Interviewer: How does a binder hold a largely helical surface where small and nonpolar residues lie among charged ones? That is the problem at this site on Streptomyces ClpA, the ATP-binding subunit of the Clp protease.

The target is: MQSRTPFSGQAGTAGPAGPSGPGGPAGLDGADAAVRGAGASAVGLSDELTSVIAAARRRAQRDGDRQIDTAHLLHTLLETVPCVAASLEGGPTQVARLLGYLAQRTIGYGLSWYGTVEDSGAVPRMREGGAHWSPTVEAAVARAGERARARGAVLAQGFDLFVAVTDDRECRAVEVLHRAGVDLDSLALRLAAESARLATEVARSQLDDGPVNG

The starting minibinder, our first incumbent, is: ENPDYFLFRILEKDDDLNEKILEKFFELHEKGELNEESVEKVLEEFKDDLFELFKKKGGDEERFDKSFEVAIDAFTWFYVEMGLPPFFRRR

The predicted pose of the binder on its target:
Amino acid sequence: MQSRTPFSGQAGTAGPAGPSGPGGPAGLDGADAAVRGAGASAVGLSDELTSVIAAARRRAQRDGDRQIDTAHLLHTLLETVPCVAASLEGGPTQVARLLGYLAQRTIGYGLSWYGTVEDSGAVPRMREGGAHWSPTVEAAVARAGERARARGAVLAQGFDLFVAVTDDRECRAVEVLHRAGVDLDSLALRLAAESARLATEVARSQLDDGPVNG
Amino acid sequence: ENPDYFLFRILEKDDDLNEKILEKFFELHEKGELNEESVEKVLEEFKDDLFELFKKKGGDEERFDKSFEVAIDAFTWFYVEMGLPPFFRRR
């Protein structure tokens, strides 16, 4: 009669108008050039960041989630981007607590996510093959590109995504960080310092680029 | 890589071992005996199995003891300090 495994206790929804004549060739090339000024990313994704996103998708699929959210991103960032875990003042104990919350998404100790999706206006991205990005994830990836460009990089890194995610006070990743005791103001200071270091590395790297022509 | 939280991380997706540990926590929880000391004793009971899993998943042997301590702290945090019921994670 001893305790069996408890059940889930969830006790208990042109073809283009494009050539406005002057100045624009119709077609994708002209549109691409114009869009860069409108915030479309001119910055590509690094192999690291591409791998983070792919791993988050696989995690969502394994967990039976139909949407990739910022908690999935945080999980893979912690596991695969060393400077993310290193930015956490609570060290390995704090990381383990974060990973525990992320693994137990369906249990409601302060994380009332069971059966829900991130962002109240979320529309699944059915065209991306497999699990769908939340609109919050989509925005965070776009902002990661903008952050990389602002620091002079040509590729967005996992770090840029982490900063973009932590800036979104309403996202699931920030809720997890808060529950695990992360001081977001202290984190922001540490991330600003890391951004400055990366910007310096980019500037030095670009100075080295020219003489290597061989 | 071998971060100090590695053992806890690999248990996240482990098949049988995590469930066996949680079954022991559940038994203690039902008796009102789940506390920091009993969490440690349960994990010590599984320590050889945990070490084998740790090595199998690429853990650096010299880092196991620290990773084991981090795992004890994490289980204590969730199942004792936060009072999470020791049920299966994905049910």

Designer: Every structure and binding outcome here is computed rather than measured.

Interviewer: Is the binder replacement W77D a neutral change as far as binding goes?

Designer: No, it's predicted to be highly detrimental. W77, in helix 4, rests against target R97. Aspartate might seem a natural partner for arginine, but the mutant has no reliable bound arrangement. The broad tryptophan ring probably supplies packing that a small carboxylate cannot. W77 stays.

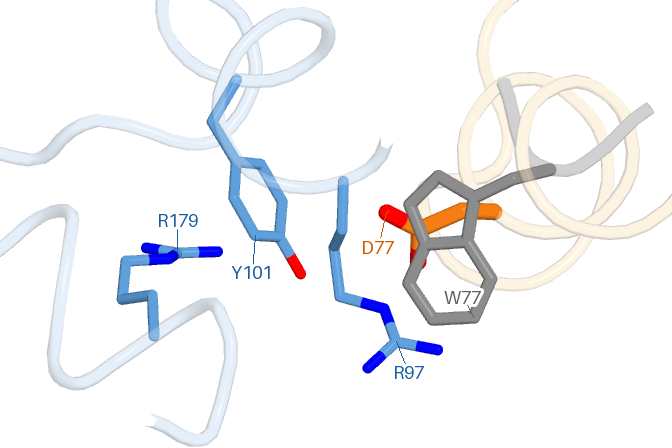
W77D near target R97, Y101 and R179, with the old side chain gray, the new one orange and target residues blue. Dashes in these pictures mark polar contacts in a single prediction; only those that persist from model to model count as bonds in the text.

Interviewer: If we make E12L, do we lose affinity?

Designer: No, predicted affinity rises sharply. In helix 1, E12 forms a salt bridge with target R59 and a hydrogen bond with target H75, but sits near the negative charge of target E79. Leucine gives up those bonds, keeps touching target A103 and adds target L99 and G100. Better nonpolar packing and less repulsion plausibly explain the gain, although the binder also shifts, altering contacts elsewhere. This mutant becomes the incumbent.

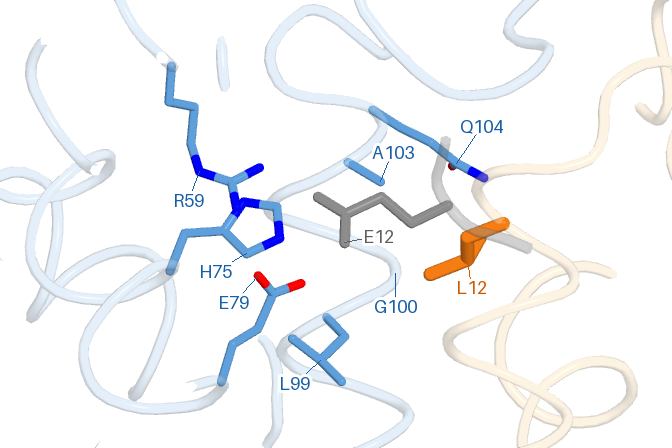
E12L among target R59, H75, E79, L99, G100 and A103.

Interviewer: Would the R9M mutant hurt the binder's grip?

Designer: No, modelled binding holds steady. R9, also in helix 1, lies against target E79 and L99. Methionine keeps only the L99 contact, in a shifted pose, suggesting that the positive charge adds little. The incumbent keeps R9.

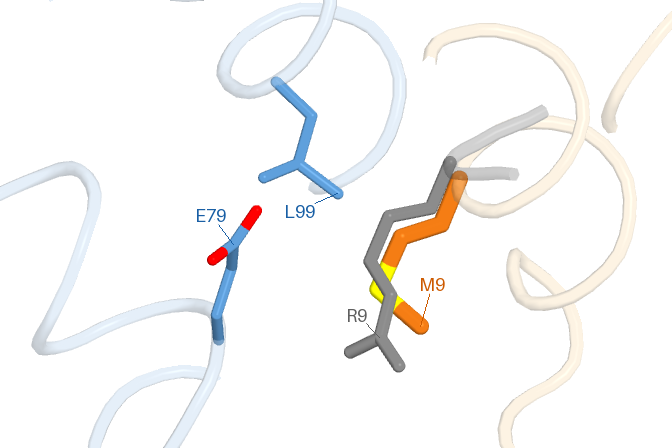
R9M beside target E79 and L99.

Interviewer: Does binding survive F78K intact?

Designer: No, it's expected to weaken greatly. From helix 4, F78 covers target R97, G100 and Y101. With lysine, no convincing complex emerges, probably because a positive charge replaces a nonpolar surface right beside the target's arginine. The incumbent stands.

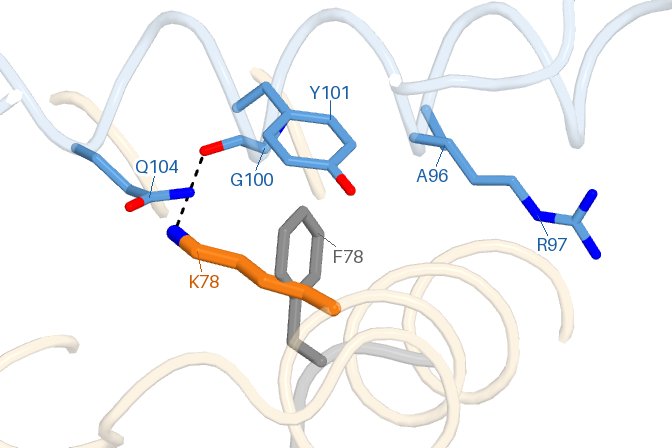
F78K with target R97, G100 and Y101.

Interviewer: Is the mutant combining N18L, M82Q and R89K going to bind worse?

Designer: No, the prediction is better binding. Position 18, in helix 2, has no consistent target contact with either side chain. Position 82, in helix 4, grazes target Y101 before and after, and loop position 89 moves from brushing target T106 to brushing target I107. The binder shifts, and its L12 loses touch with target G100. These contacts don't explain the gain, and no single replacement can take credit. All three enter the incumbent.

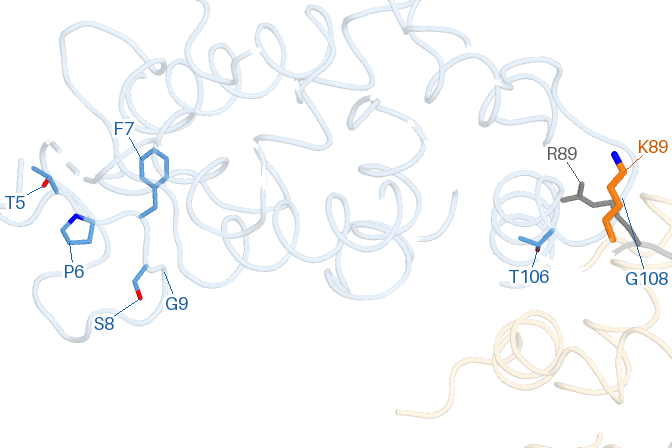
R89K with target T106, G108 and the stretch from T5 to G9.

Interviewer: Does F78L strengthen or weaken the complex?

Designer: It's predicted to strengthen it. Leucine keeps phenylalanine's contacts with target G100 and Y101 but lets go of target R97. Nearby, binder A74 now meets target A96, binder Y79 leans on target Q104, and binder W77 trades a hydrogen bond to target Y101 for packing against it. A smaller side chain that is still nonpolar may let helix 4 settle more snugly. F78L is carried forward.

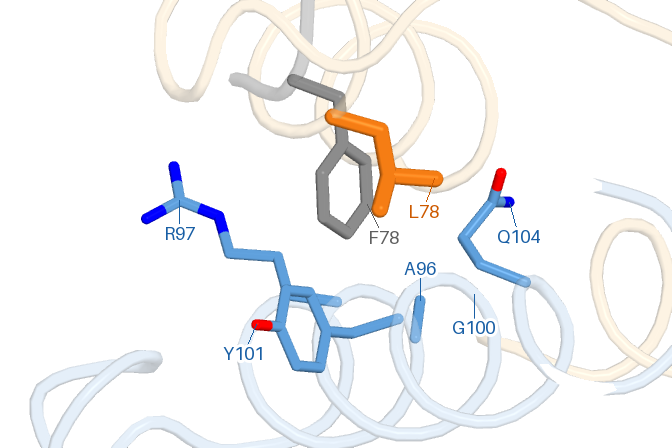
F78L with target A96, R97, G100, Y101 and Q104.

Interviewer: Are W77L, L84T and F87L together neutral for binding?

Designer: No, they're computed to be very detrimental. In the incumbent, W77 spans target R97, Y101, R179 and A180. In the following binder loop, L84 touches target Y101 and Q104, and F87 touches target Y109. With all three made smaller, the mutant cannot be placed with confidence. Losing the tryptophan is a reasonable suspect given W77D, but its effect isn't isolated here. None is kept.

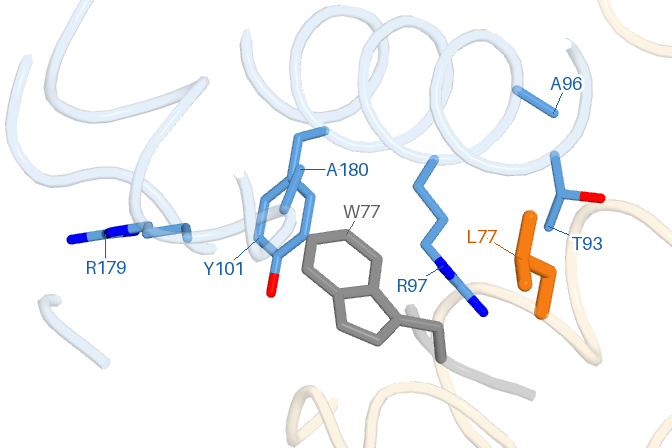
W77L among target R97, Y101, R179 and A180.

Interviewer: If we make L78Y, F87V and F88Y, do we lose affinity?

Designer: Yes, predicted affinity falls steeply. Y78 keeps leucine's contacts and adds hydrogen bonds to the target backbone at A96, R97, G100 and Y101. V87 only skims target Y109, while Y88 still meets target I107. The binder shifts, losing Y79's packing with target Q104, L84's with target Y101, and K89's backbone bond to target I107. Tyrosine's hydroxyl may fit poorly against a helix whose backbone is already hydrogen bonded, though the loop replacements could contribute. The incumbent is unchanged.

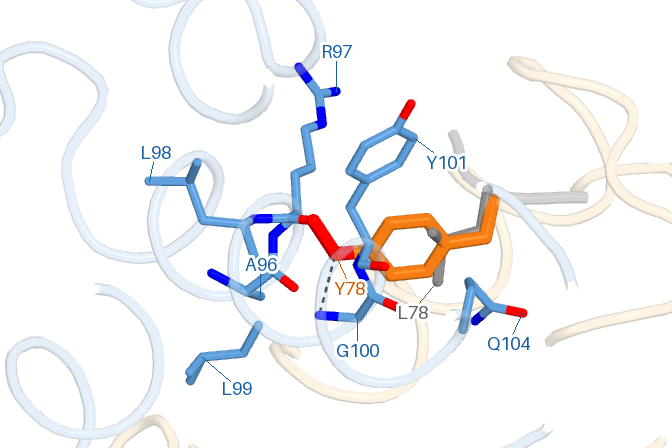
L78Y with target A96, R97, G100 and Y101.

Interviewer: Would Y79F hurt the binder's grip on the target?

Designer: No, binding is expected to stay about level. Y79, in helix 4, touches and hydrogen bonds to target Q104. Without the hydroxyl, the ring lies against target Y109, which also gains binder L84 and loses binder F87 as a partner. Either the hydrogen bond matters little or the new packing compensates. Y79 remains.

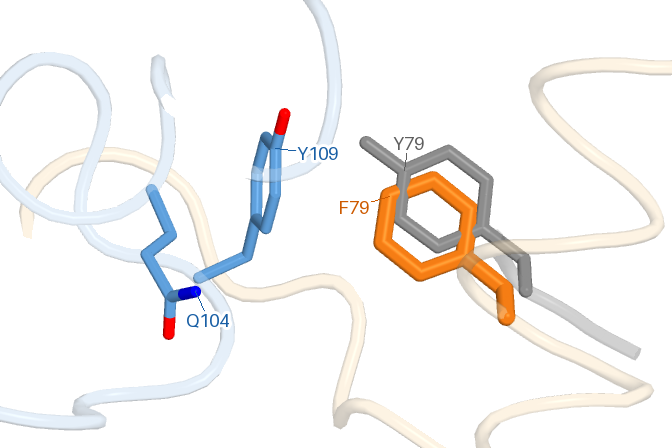
Y79F with target Q104 and Y109.

Interviewer: Does binding survive F87T intact?

Designer: Yes, essentially intact in the prediction. Threonine still reaches target Y109, and binder R91 picks up target T106. An aromatic ring seems unnecessary at this loop position, but without a gain the incumbent keeps F87.

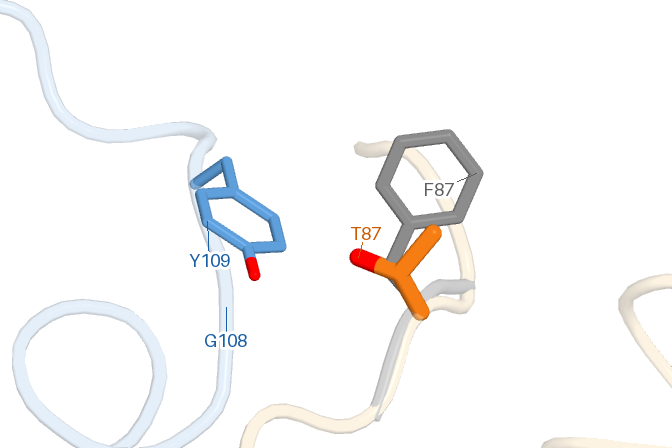
F87T beside target G108 and Y109.

Interviewer: Is the R9E mutant going to bind the target worse?

Designer: No, it's predicted to bind about equally. Glutamate touches target L99 as arginine does, while bringing a like charge near target E79. Since arginine, methionine and glutamate fare similarly, the side chain's stem may provide the contact while its tip stays in water. R9 is retained.

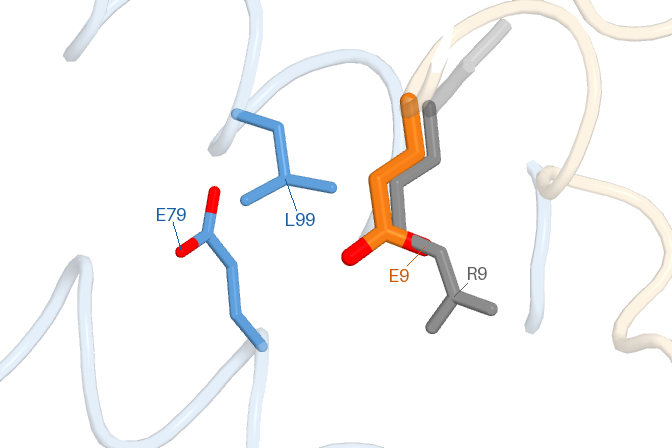
R9E beside target E79 and L99.

Interviewer: Does F88G strengthen or weaken the complex?

Designer: It does neither, as modelled. F88 rests on target I107, whereas glycine makes no lasting contact, and binder K89 loses its backbone bond to that same residue. Binder P85 gains contact with target Y109, so the loop may have other ways to lie against the target. The replacement isn't adopted.

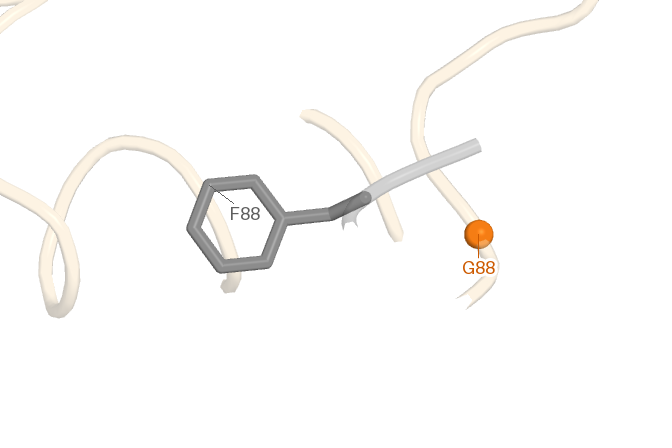
F88G, with the old binder laid onto the new pose and no target residue close enough to draw.

Interviewer: Is D4L a neutral change for binding?

Designer: Yes, it's predicted to be neutral. In the loop before helix 1, aspartate and leucine both touch target P92. The distant binder residues P85 and R91 gain contacts with target Y109 and T106, respectively, but extra nonpolar surface at position 4 brings no evident benefit. D4 stays.

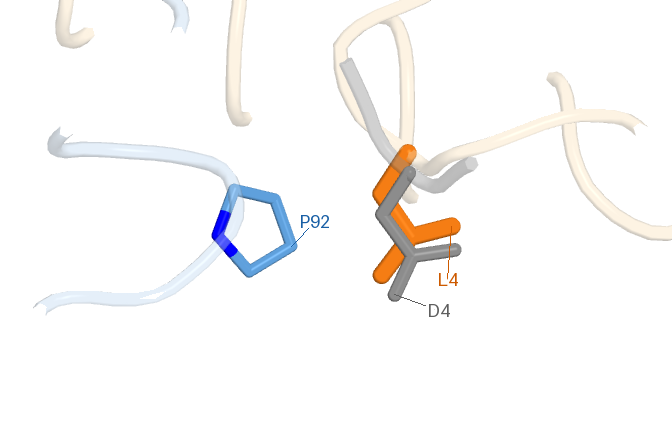
D4L beside target P92.

Interviewer: If we make R91A, do we lose affinity?

Designer: No, computed affinity is kept. The binder's terminal arginine lies against target R62, and alanine has no stable contact. An encounter between two positive side chains at a chain end is probably worth little. The incumbent stands.

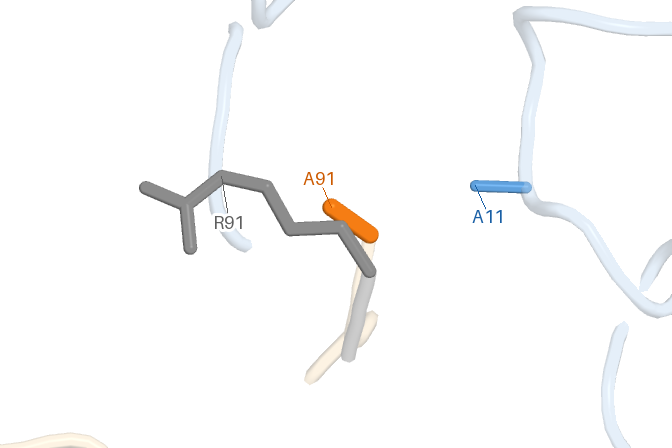
R91A with target A11, the old binder laid onto the new pose.

Interviewer: Would K89A loosen the binder's grip?

Designer: No, predicted binding holds steady. The lysine touches target I107 and hydrogen bonds to the backbone of target G108. Alanine loses both interactions but preserves the backbone-to-backbone bond with target I107, while binder R90 gains contact with target T106 and I107. The side chain appears dispensable, though the incumbent keeps it.

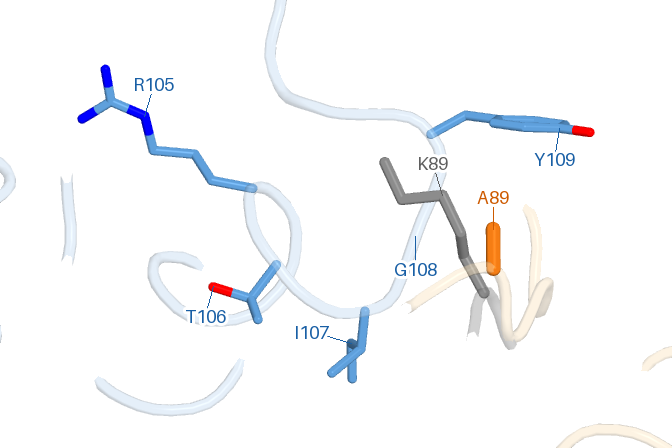
K89A with target T106, I107 and G108.

Interviewer: Which design comes out best overall?

Designer: The one carrying E12L, N18L, F78L, M82Q and R89K. It is predicted to bind far better than the start, with a confidently modelled interface.

Its sequence is: ENPDYFLFRILLKDDDLLEKILEKFFELHEKGELNEESVEKVLEEFKDDLFELFKKKGGDEERFDKSFEVAIDAFTWLYVEQGLPPFFKRR

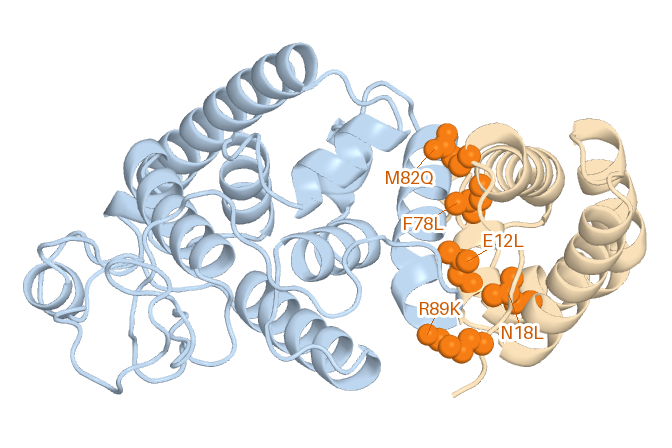
The final complex, with the target pale blue, the binder pale orange and side chains that differ from the start as orange spheres.

Interviewer: What does this target want from a binder?

Designer: The predictions favor nonpolar coverage of the target helix from P92 to Q104 by binder helices 1 and 4. On the binder, that means leucine at 12 against target L99 and A103, leucine at 78 over target G100 and Y101, and a broad tryptophan at 77 beside target R97. Binder Y5, F8, V70 and A74 extend the packing, and binder D73 forms a salt bridge with target R97, though no mutant tests these.

Binder positions 4, 9, 79, 87, 88, 89 and 91 tolerate the single replacements tried, without predicted gain. The things to avoid are glutamate at 12, lysine at 78 and aspartate at 77. Leucine at 77 and tyrosine at 78 also look unfavorable, with less certainty because each appears only alongside other replacements.